# Fitting a nanobody to a Sciscionella DUF2771 family protein

The surface this nanobody covers on its target, a DUF2771 family protein from Sciscionella, is a largely nonpolar patch of strands and loops, rich in valine and proline. Every structure and outcome here comes from computer prediction, with no laboratory measurement behind it.

Target sequence: MRRYLLPVILGSLLLLTACSAPKPGVSAFTDGDSVRMEPLQYCDVQGTNCTQNGNAAGRLEAVPGKPVQISVDGEISDAPWRVEYRMLDDAGNLSAACSPLYLPGQQFSYTVRPPQGQRLQLINVYQLGGRVTVGPRGVEFGVRGTWTALTAPGAQLPKPGEALCPNVSS

Starting nanobody: QVQLVESGGGLVRPGGSLRLSCAASGSIRGFLLMGWYRQAPGKQRELVARILYNGSTYYADSVKGRFTISRDNAKNAVYLQMNSLKPEDTAVYYCNALDTVRDWTEYWGQGTQVTVSS

Folding the sequences together gives this model.
């Protein structure tokens, strides 16, 4: 009796291509409450293959006079990253502010502290990507990932491609 | 505050080489860009080369292929290797850095003279 081992099915190779690494997250904390956010958009390191999840925004109600602590996963801080946030004053005027641009390994967190009389509406975190252009006018970064926390009732996501910080492009 | 000090300038014949060094008094890890500018007598200061925090570079067309910029974070230094020097490369060379943490602050060195002449 000859025993043929026909053990390896090509189907097993197809299953290996379905798995992907978890995407990095951003956590926000204020006044005893927290949220962990998956990215709204996340690209590979070359910025060419992107996934989007329009439902990924976190909700974390900001309390006047209380800061919001932003913490990023280590994979986010392995590239340039920054925070932008939007606020309303008592007259309903919208304004924005940006964190410094943090270079790889500089820090893993940022504290959002709205000025007096400003009510925080949303917080965006951007990781800038491996695609970079250095030229006579400076540097341009591609965005690799975006994370958003909505921090007030009725706050809405920014329009796609809308960035408030310099040197960010889609 | 970070101070930038250039060195390595001098007199060289056409076709010769020089290596400029820019030493920082503190860490350069926080600099988005470092670079070299030059100013010849009677001319405006012009960009020569830039290096990004990740090693990516830019060169002005007039120096491309002859000059090489490099960065050493452990030594807190930026270098400009200048080969095949020409009389038109004669200028004062300035080191420059851009700090994104301190509200996009620029730092400048005092400059070093490079003279290319017979």

Numbering runs sequentially along each chain, without an antibody scheme. Each candidate edits the nanobody that is best so far, called the incumbent, and is compared with it.

## The target's Val134–Phe141 hairpin and Leu101 loop

The first candidate pairs Tyr58→Trp in CDR2 with Thr100→Met in CDR3, and predicted binding is weaker. In the incumbent, Tyr58 lies against target Val134, Gly135 and Pro136, while Thr100 touches target Leu101 and hydrogen-bonds to its backbone. Methionine lacks threonine's hydroxyl and tryptophan needs more room. Either could matter, but the candidate has no reliable pose to check.

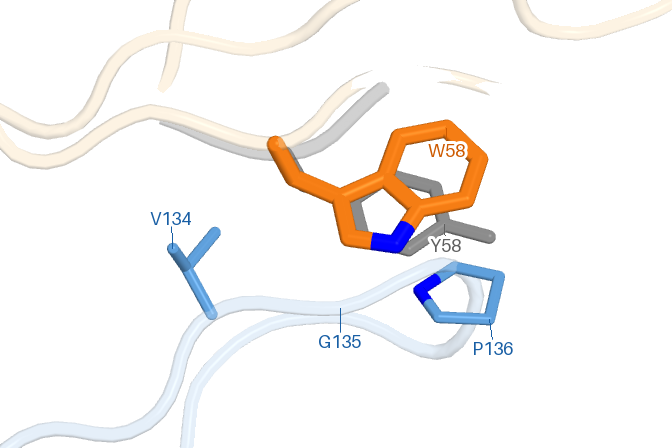
Tyr58→Trp beside target Val134, Gly135 and Pro136, with the old side chain gray, the new one orange and target residues blue. Each close-up shows one of several predicted models, with close polar atoms joined by dashes; the description keeps to bonds found in a majority of the models.

Arg29→Tyr and Leu32→Val in CDR1, together with Tyr58→Phe, are predicted to diminish binding greatly. Arg29 only grazes target Leu103 and Gln106, whereas Leu32 rests on target Val139 and Phe141. Valine may fall short of that nonpolar pair, and phenylalanine drops the hydroxyl of Tyr58, though the new contacts are uncertain.

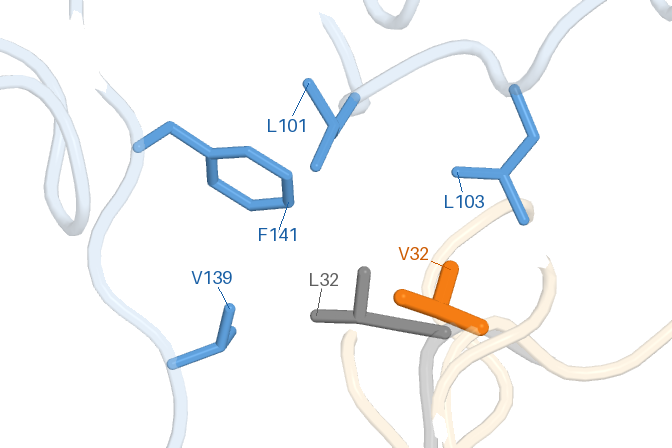
Leu32→Val overlaid on the incumbent's pose, with target Leu101, Leu103, Val139 and Phe141.

Combining Arg29→Leu and Leu32→Val with Arg50→Tyr in CDR2 is expected to hurt. Arg50 lies along target Val134 and hydrogen-bonds to the backbone of target Gly135 and Pro136. A stiff aromatic ring may not reproduce the reach of that flexible donor, but this complex is too poorly defined to tell.

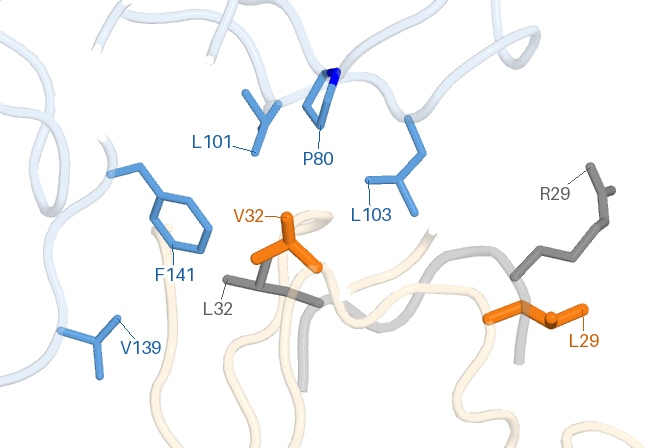
Leu32→Val and Arg29→Leu, with target Pro80, Leu101, Leu103, Val139 and Phe141.

With Arg29→Asp, Tyr58→Gln and Thr100→Ser, predicted binding is much weaker. The edits reverse a peripheral charge, remove the ring covering target Val134 through Pro136, and trim a methyl group beside target Leu101. Lost nonpolar contact is a plausible cause, without a dependable structure to support it.

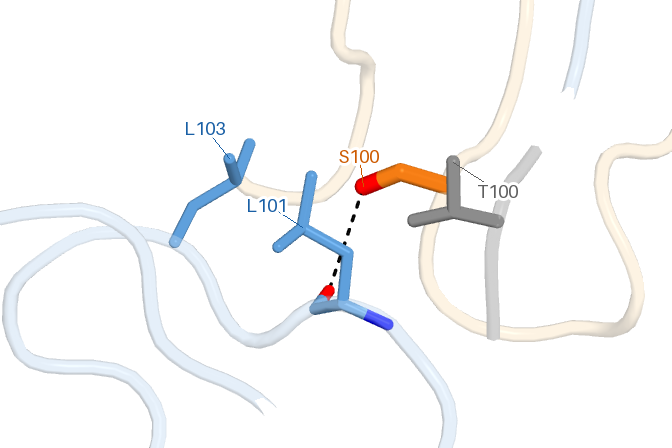
Thr100→Ser beside target Leu101 and Leu103.

Arg29→Lys, Phe31→Leu and Arg50→Asn are predicted to diminish binding. The CDR1 edits keep their chemical character, and Phe31 only brushes target Leu103. Asparagine can donate hydrogen bonds but may be too short to reach the target backbone as Arg50 does. Its actual placement is unresolved.

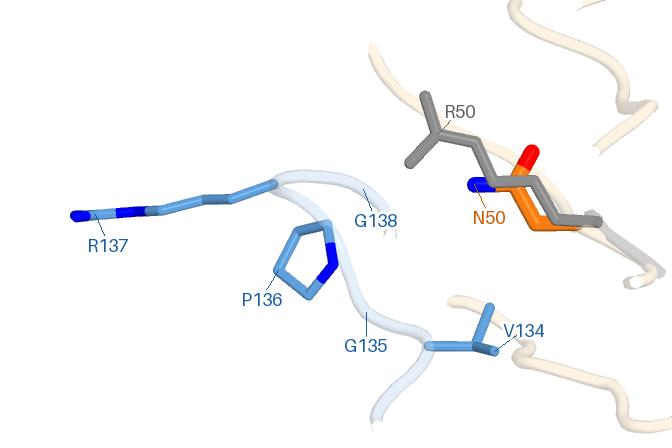
Arg50→Asn with the target stretch from Val134 to Gly138.

The pair Arg50→Leu and Thr100→Ile is expected to hurt. Both old side chains hydrogen-bond to the target backbone, and neither replacement can. Those bonds may be lost without compensating packing, although no trustworthy pose emerges. The starting nanobody remains the incumbent.

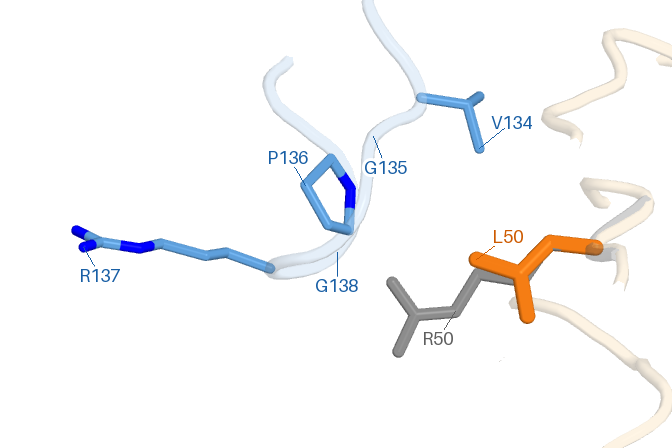
Arg50→Leu superimposed on the incumbent's pose, with target Val134 through Gly138.

## Around target Leu101, Phe141 and Val168

Leu32→Ile in CDR1, with Arg102→Val and Trp104→Phe in CDR3, is predicted to boost binding greatly. Ile32 keeps target Phe141 and trades target Val139 for Leu101 and Val168. Arg102 has no consistent partner, but Val102 sits against target Cys98 and Pro100, its backbone hydrogen-bonded to target Arg82. Phe104 retains tryptophan's contact with target Asn167 and adds Leu101 and Val168.

Elsewhere, new hydrogen bonds join the backbone of binder Arg29 to target Gln106 and binder Arg50 to target Ser170, while binder Leu52 reaches target Phe141. Compact nonpolar side chains probably seat CDR3 better, and removing a positive charge near target Arg82 may contribute. No edit can be credited alone, and all three carry forward.

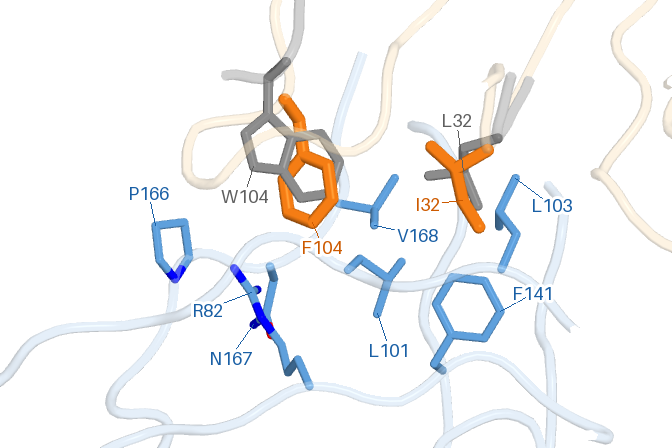
Leu32→Ile and Trp104→Phe among target Arg82, Leu101, Phe141, Asn167 and Val168.

Predicted binding is stronger with Leu52→Ile in CDR2 plus Val101→Thr and Thr105→Glu in CDR3. Ile52 keeps target Val132, Val134 and Val139 but gives up Phe141. Binder position 101 skims target Pro100 before and after, and position 105 has no stable contact either way. The contacts do not explain the gain. This candidate becomes the incumbent.

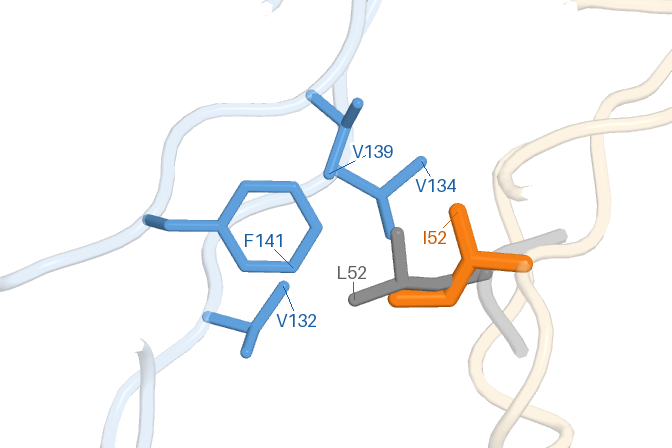
Leu52→Ile with target Val132, Val134, Val139 and Phe141.

Arg50→Gln, Tyr53→Gly and Phe104→Tyr are expected to hurt badly. Tyr53 in CDR2 spreads over target Pro80, Leu103, Pro104 and Phe141, a surface glycine has no side chain to cover. Tyrosine at binder position 104 also adds a hydroxyl to a ring lying against target Leu101 and Val168. Both are reasonable suspects, but the candidate cannot be placed reliably.

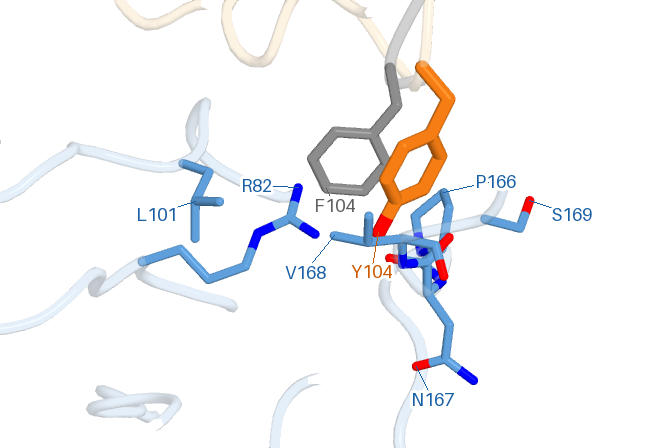
Phe104→Tyr overlaid on the incumbent's pose, with target Arg82, Leu101 and Pro166 through Ser169.

Ile32→Leu, Tyr58→Asn and Phe104→Leu leave predicted binding essentially unchanged. The nanobody shifts, and Leu32 gains target Pro80 and Leu128 while losing Val168. Asn58 has no lasting contact, Leu104 retains only target Leu101, and binder Leu47 and Arg50 lose contacts along the hairpin. In return, binder Arg29 hydrogen-bonds to the backbone of target Leu101, and binder Ile52 meets target Phe141. Gains and losses may cancel, and the incumbent stays.

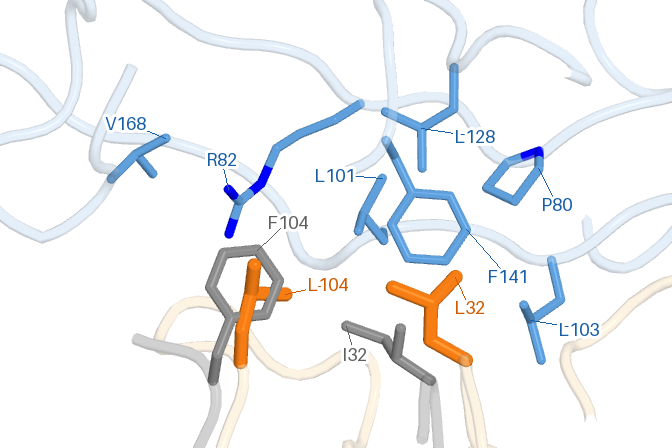
Ile32→Leu and Phe104→Leu with target Pro80, Arg82, Leu101, Leu128, Phe141 and Val168.

## The rim near target Gln106

Arg29→Gln in CDR1 and Ser56→Tyr in CDR2 are predicted to diminish binding. In this incumbent, Arg29 lies against target Pro100 and Tyr102, and its backbone hydrogen-bonds to target Gln106. Gln29 merely grazes target Leu103 and Gln106. Tyr56 meets target Val132, where serine only brushes Val134, but that apparently fails to repay the loss.

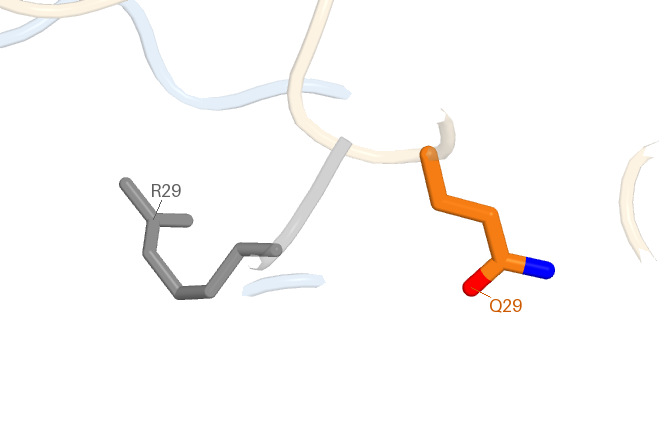
Arg29→Gln with the incumbent laid onto the new pose, and no target residue near enough to draw.

Phe31→Ile, Arg50→Gln and Thr100→Glu make predicted binding much weaker. Binder position 31 stays marginal. Gln50 keeps target Val134 but lacks arginine's hydrogen bonds. Glu100 bonds to target Gln106, giving up threonine's packing against target Leu101 and Leu103 and its backbone-to-backbone bond with Leu101. Binder Phe104 also loses target Val168. A long, charged side chain may be a poor match for those leucines.

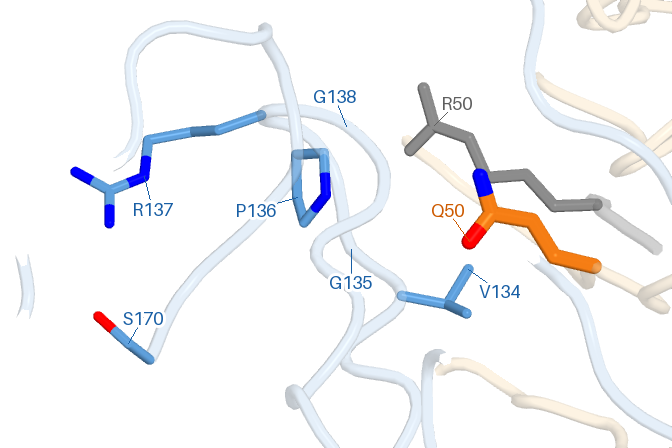
Arg50→Gln with target Val134 through Gly138 and Ser170.

Together, Leu33→Lys in CDR1 and Thr101→Ser and Phe104→Trp in CDR3 are expected to hurt severely. Binder positions 33 and 101 touch the target only lightly, before and after. Phe104 nestles against target Arg82, Leu101, Asn167 and Val168, whereas tryptophan just skims Leu101 and Asn167. Binder Ile32 and Thr100 stop packing against target Leu101, though Ile32 gains target Val139 and the Thr100 side chain bonds to the Leu101 backbone. The larger ring may unsettle this cluster, and the new charge could add to the cost.

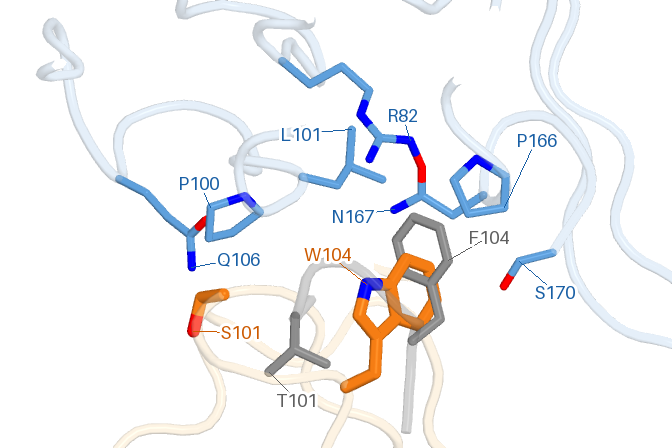
Phe104→Trp and Thr101→Ser with target Arg82, Pro100, Leu101, Gln106 and Asn167.

## Target Val139, Phe141 and the nearby prolines

Leu33→Val and Arg50→Val are predicted to boost binding. Leu33 only brushes target Val139 and Ser170, while Val33 rests on target Phe141. Val50 exchanges arginine's hydrogen bonds and its contact with target Val134 for packing against target Val139. In the binder framework, Tyr37 now meets target Gly138 and hydrogen-bonds to Ser170, and Leu47 reaches target Val134.

Binder Ile52 loses target Val134 and Val139, and Arg29 loses its bond to target Gln106. The smaller side chains may let the hairpin settle against the framework, making arginine's bonds dispensable in this setting. Both edits join the incumbent.

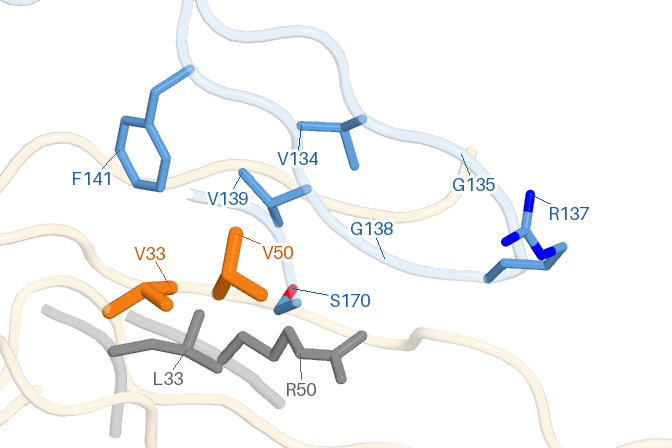
Arg50→Val and Leu33→Val with target Val134, Gly138, Val139, Phe141 and Ser170.

With Ile52→Thr and Val102→Ile, predicted binding is far weaker. Thr52 still touches target Phe141, and Ile102 keeps valine's contacts with target Arg82, Cys98 and Pro100, so the local contacts do not explain the drop. Farther away, binder Leu47 loses target Pro136, and binder Leu98 loses target Ser169 and Ser170, which suggests a change in how the nanobody sits.

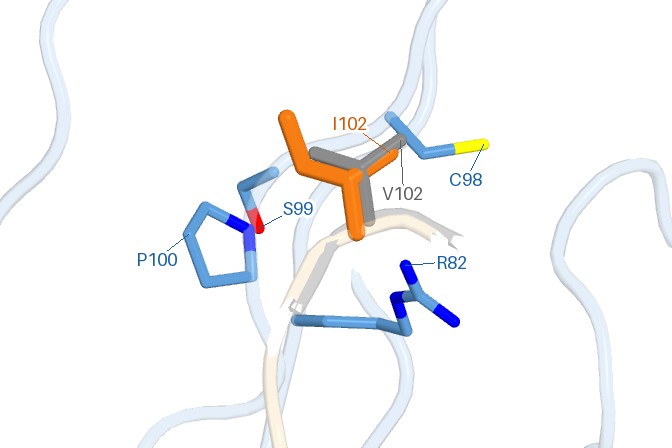
Val102→Ile beside target Arg82, Cys98, Ser99 and Pro100.

Ile32→Glu, Val50→Thr and Tyr53→Ile are predicted to diminish binding sharply. Ile32 sits among target Pro80, Leu101 and Phe141, where burying a carboxylate would probably be costly. Threonine adds polarity at the contact with target Val139, and isoleucine lacks the broad face of Tyr53. With no credible pose these remain inferences, and the incumbent is kept.

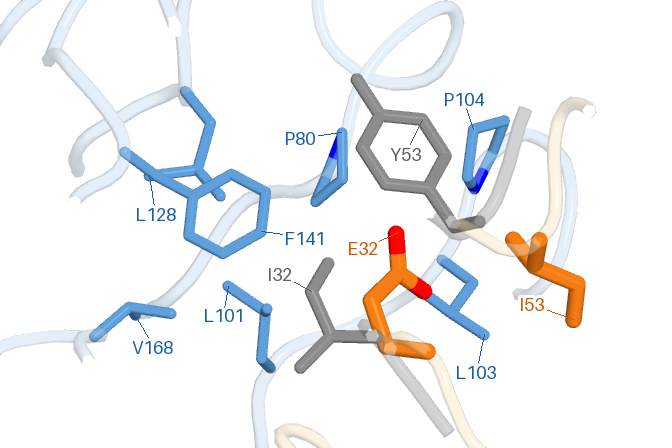
Ile32→Glu and Tyr53→Ile overlaid on the incumbent's pose, with target Pro80, Leu101, Leu103, Pro104 and Phe141.

## The whole interface

The best design carries Leu32→Ile, Leu33→Val, Arg50→Val, Leu52→Ile, Val101→Thr, Arg102→Val, Trp104→Phe and Thr105→Glu. Its predicted binding is much stronger than the starting nanobody's, and its interface is modelled with confidence.

Final sequence: QVQLVESGGGLVRPGGSLRLSCAASGSIRGFIVMGWYRQAPGKQRELVAVIIYNGSTYYADSVKGRFTISRDNAKNAVYLQMNSLKPEDTAVYYCNALDTTVDFEEYWGQGTQVTVSS

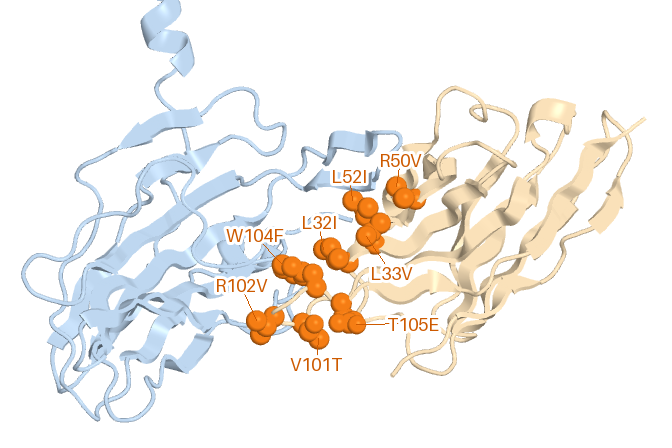
The whole complex, with the target pale blue, the nanobody pale orange and side chains that differ from the start as orange spheres.

The predictions favor compact, branched nonpolar side chains at binder positions 32, 33, 50 and 52, gathered around target Val139 and Phe141. They favor keeping Tyr53 across the target's proline-rich patch, with Tyr37, Leu47 and Tyr58 lining the hairpin. In CDR3, the preferred set is Leu98 against target Ser169 and Ser170, Thr100 paired with the backbone of target Leu101, Val102 on target Cys98 and Pro100, and Phe104 between target Leu101 and the chain's tail. Leucine at binder positions 32 and 104 is tolerated alongside Asn58.

The predictions disfavor candidates that put charge at binder positions 32, 33 or 100, remove the ring at 53, enlarge the ring at 104, or place neutral polar side chains at 50 or 52. Because every candidate combines edits, these preferences apply most safely as a set: closely fitted nonpolar side chains, supported by backbone hydrogen bonds from CDR3.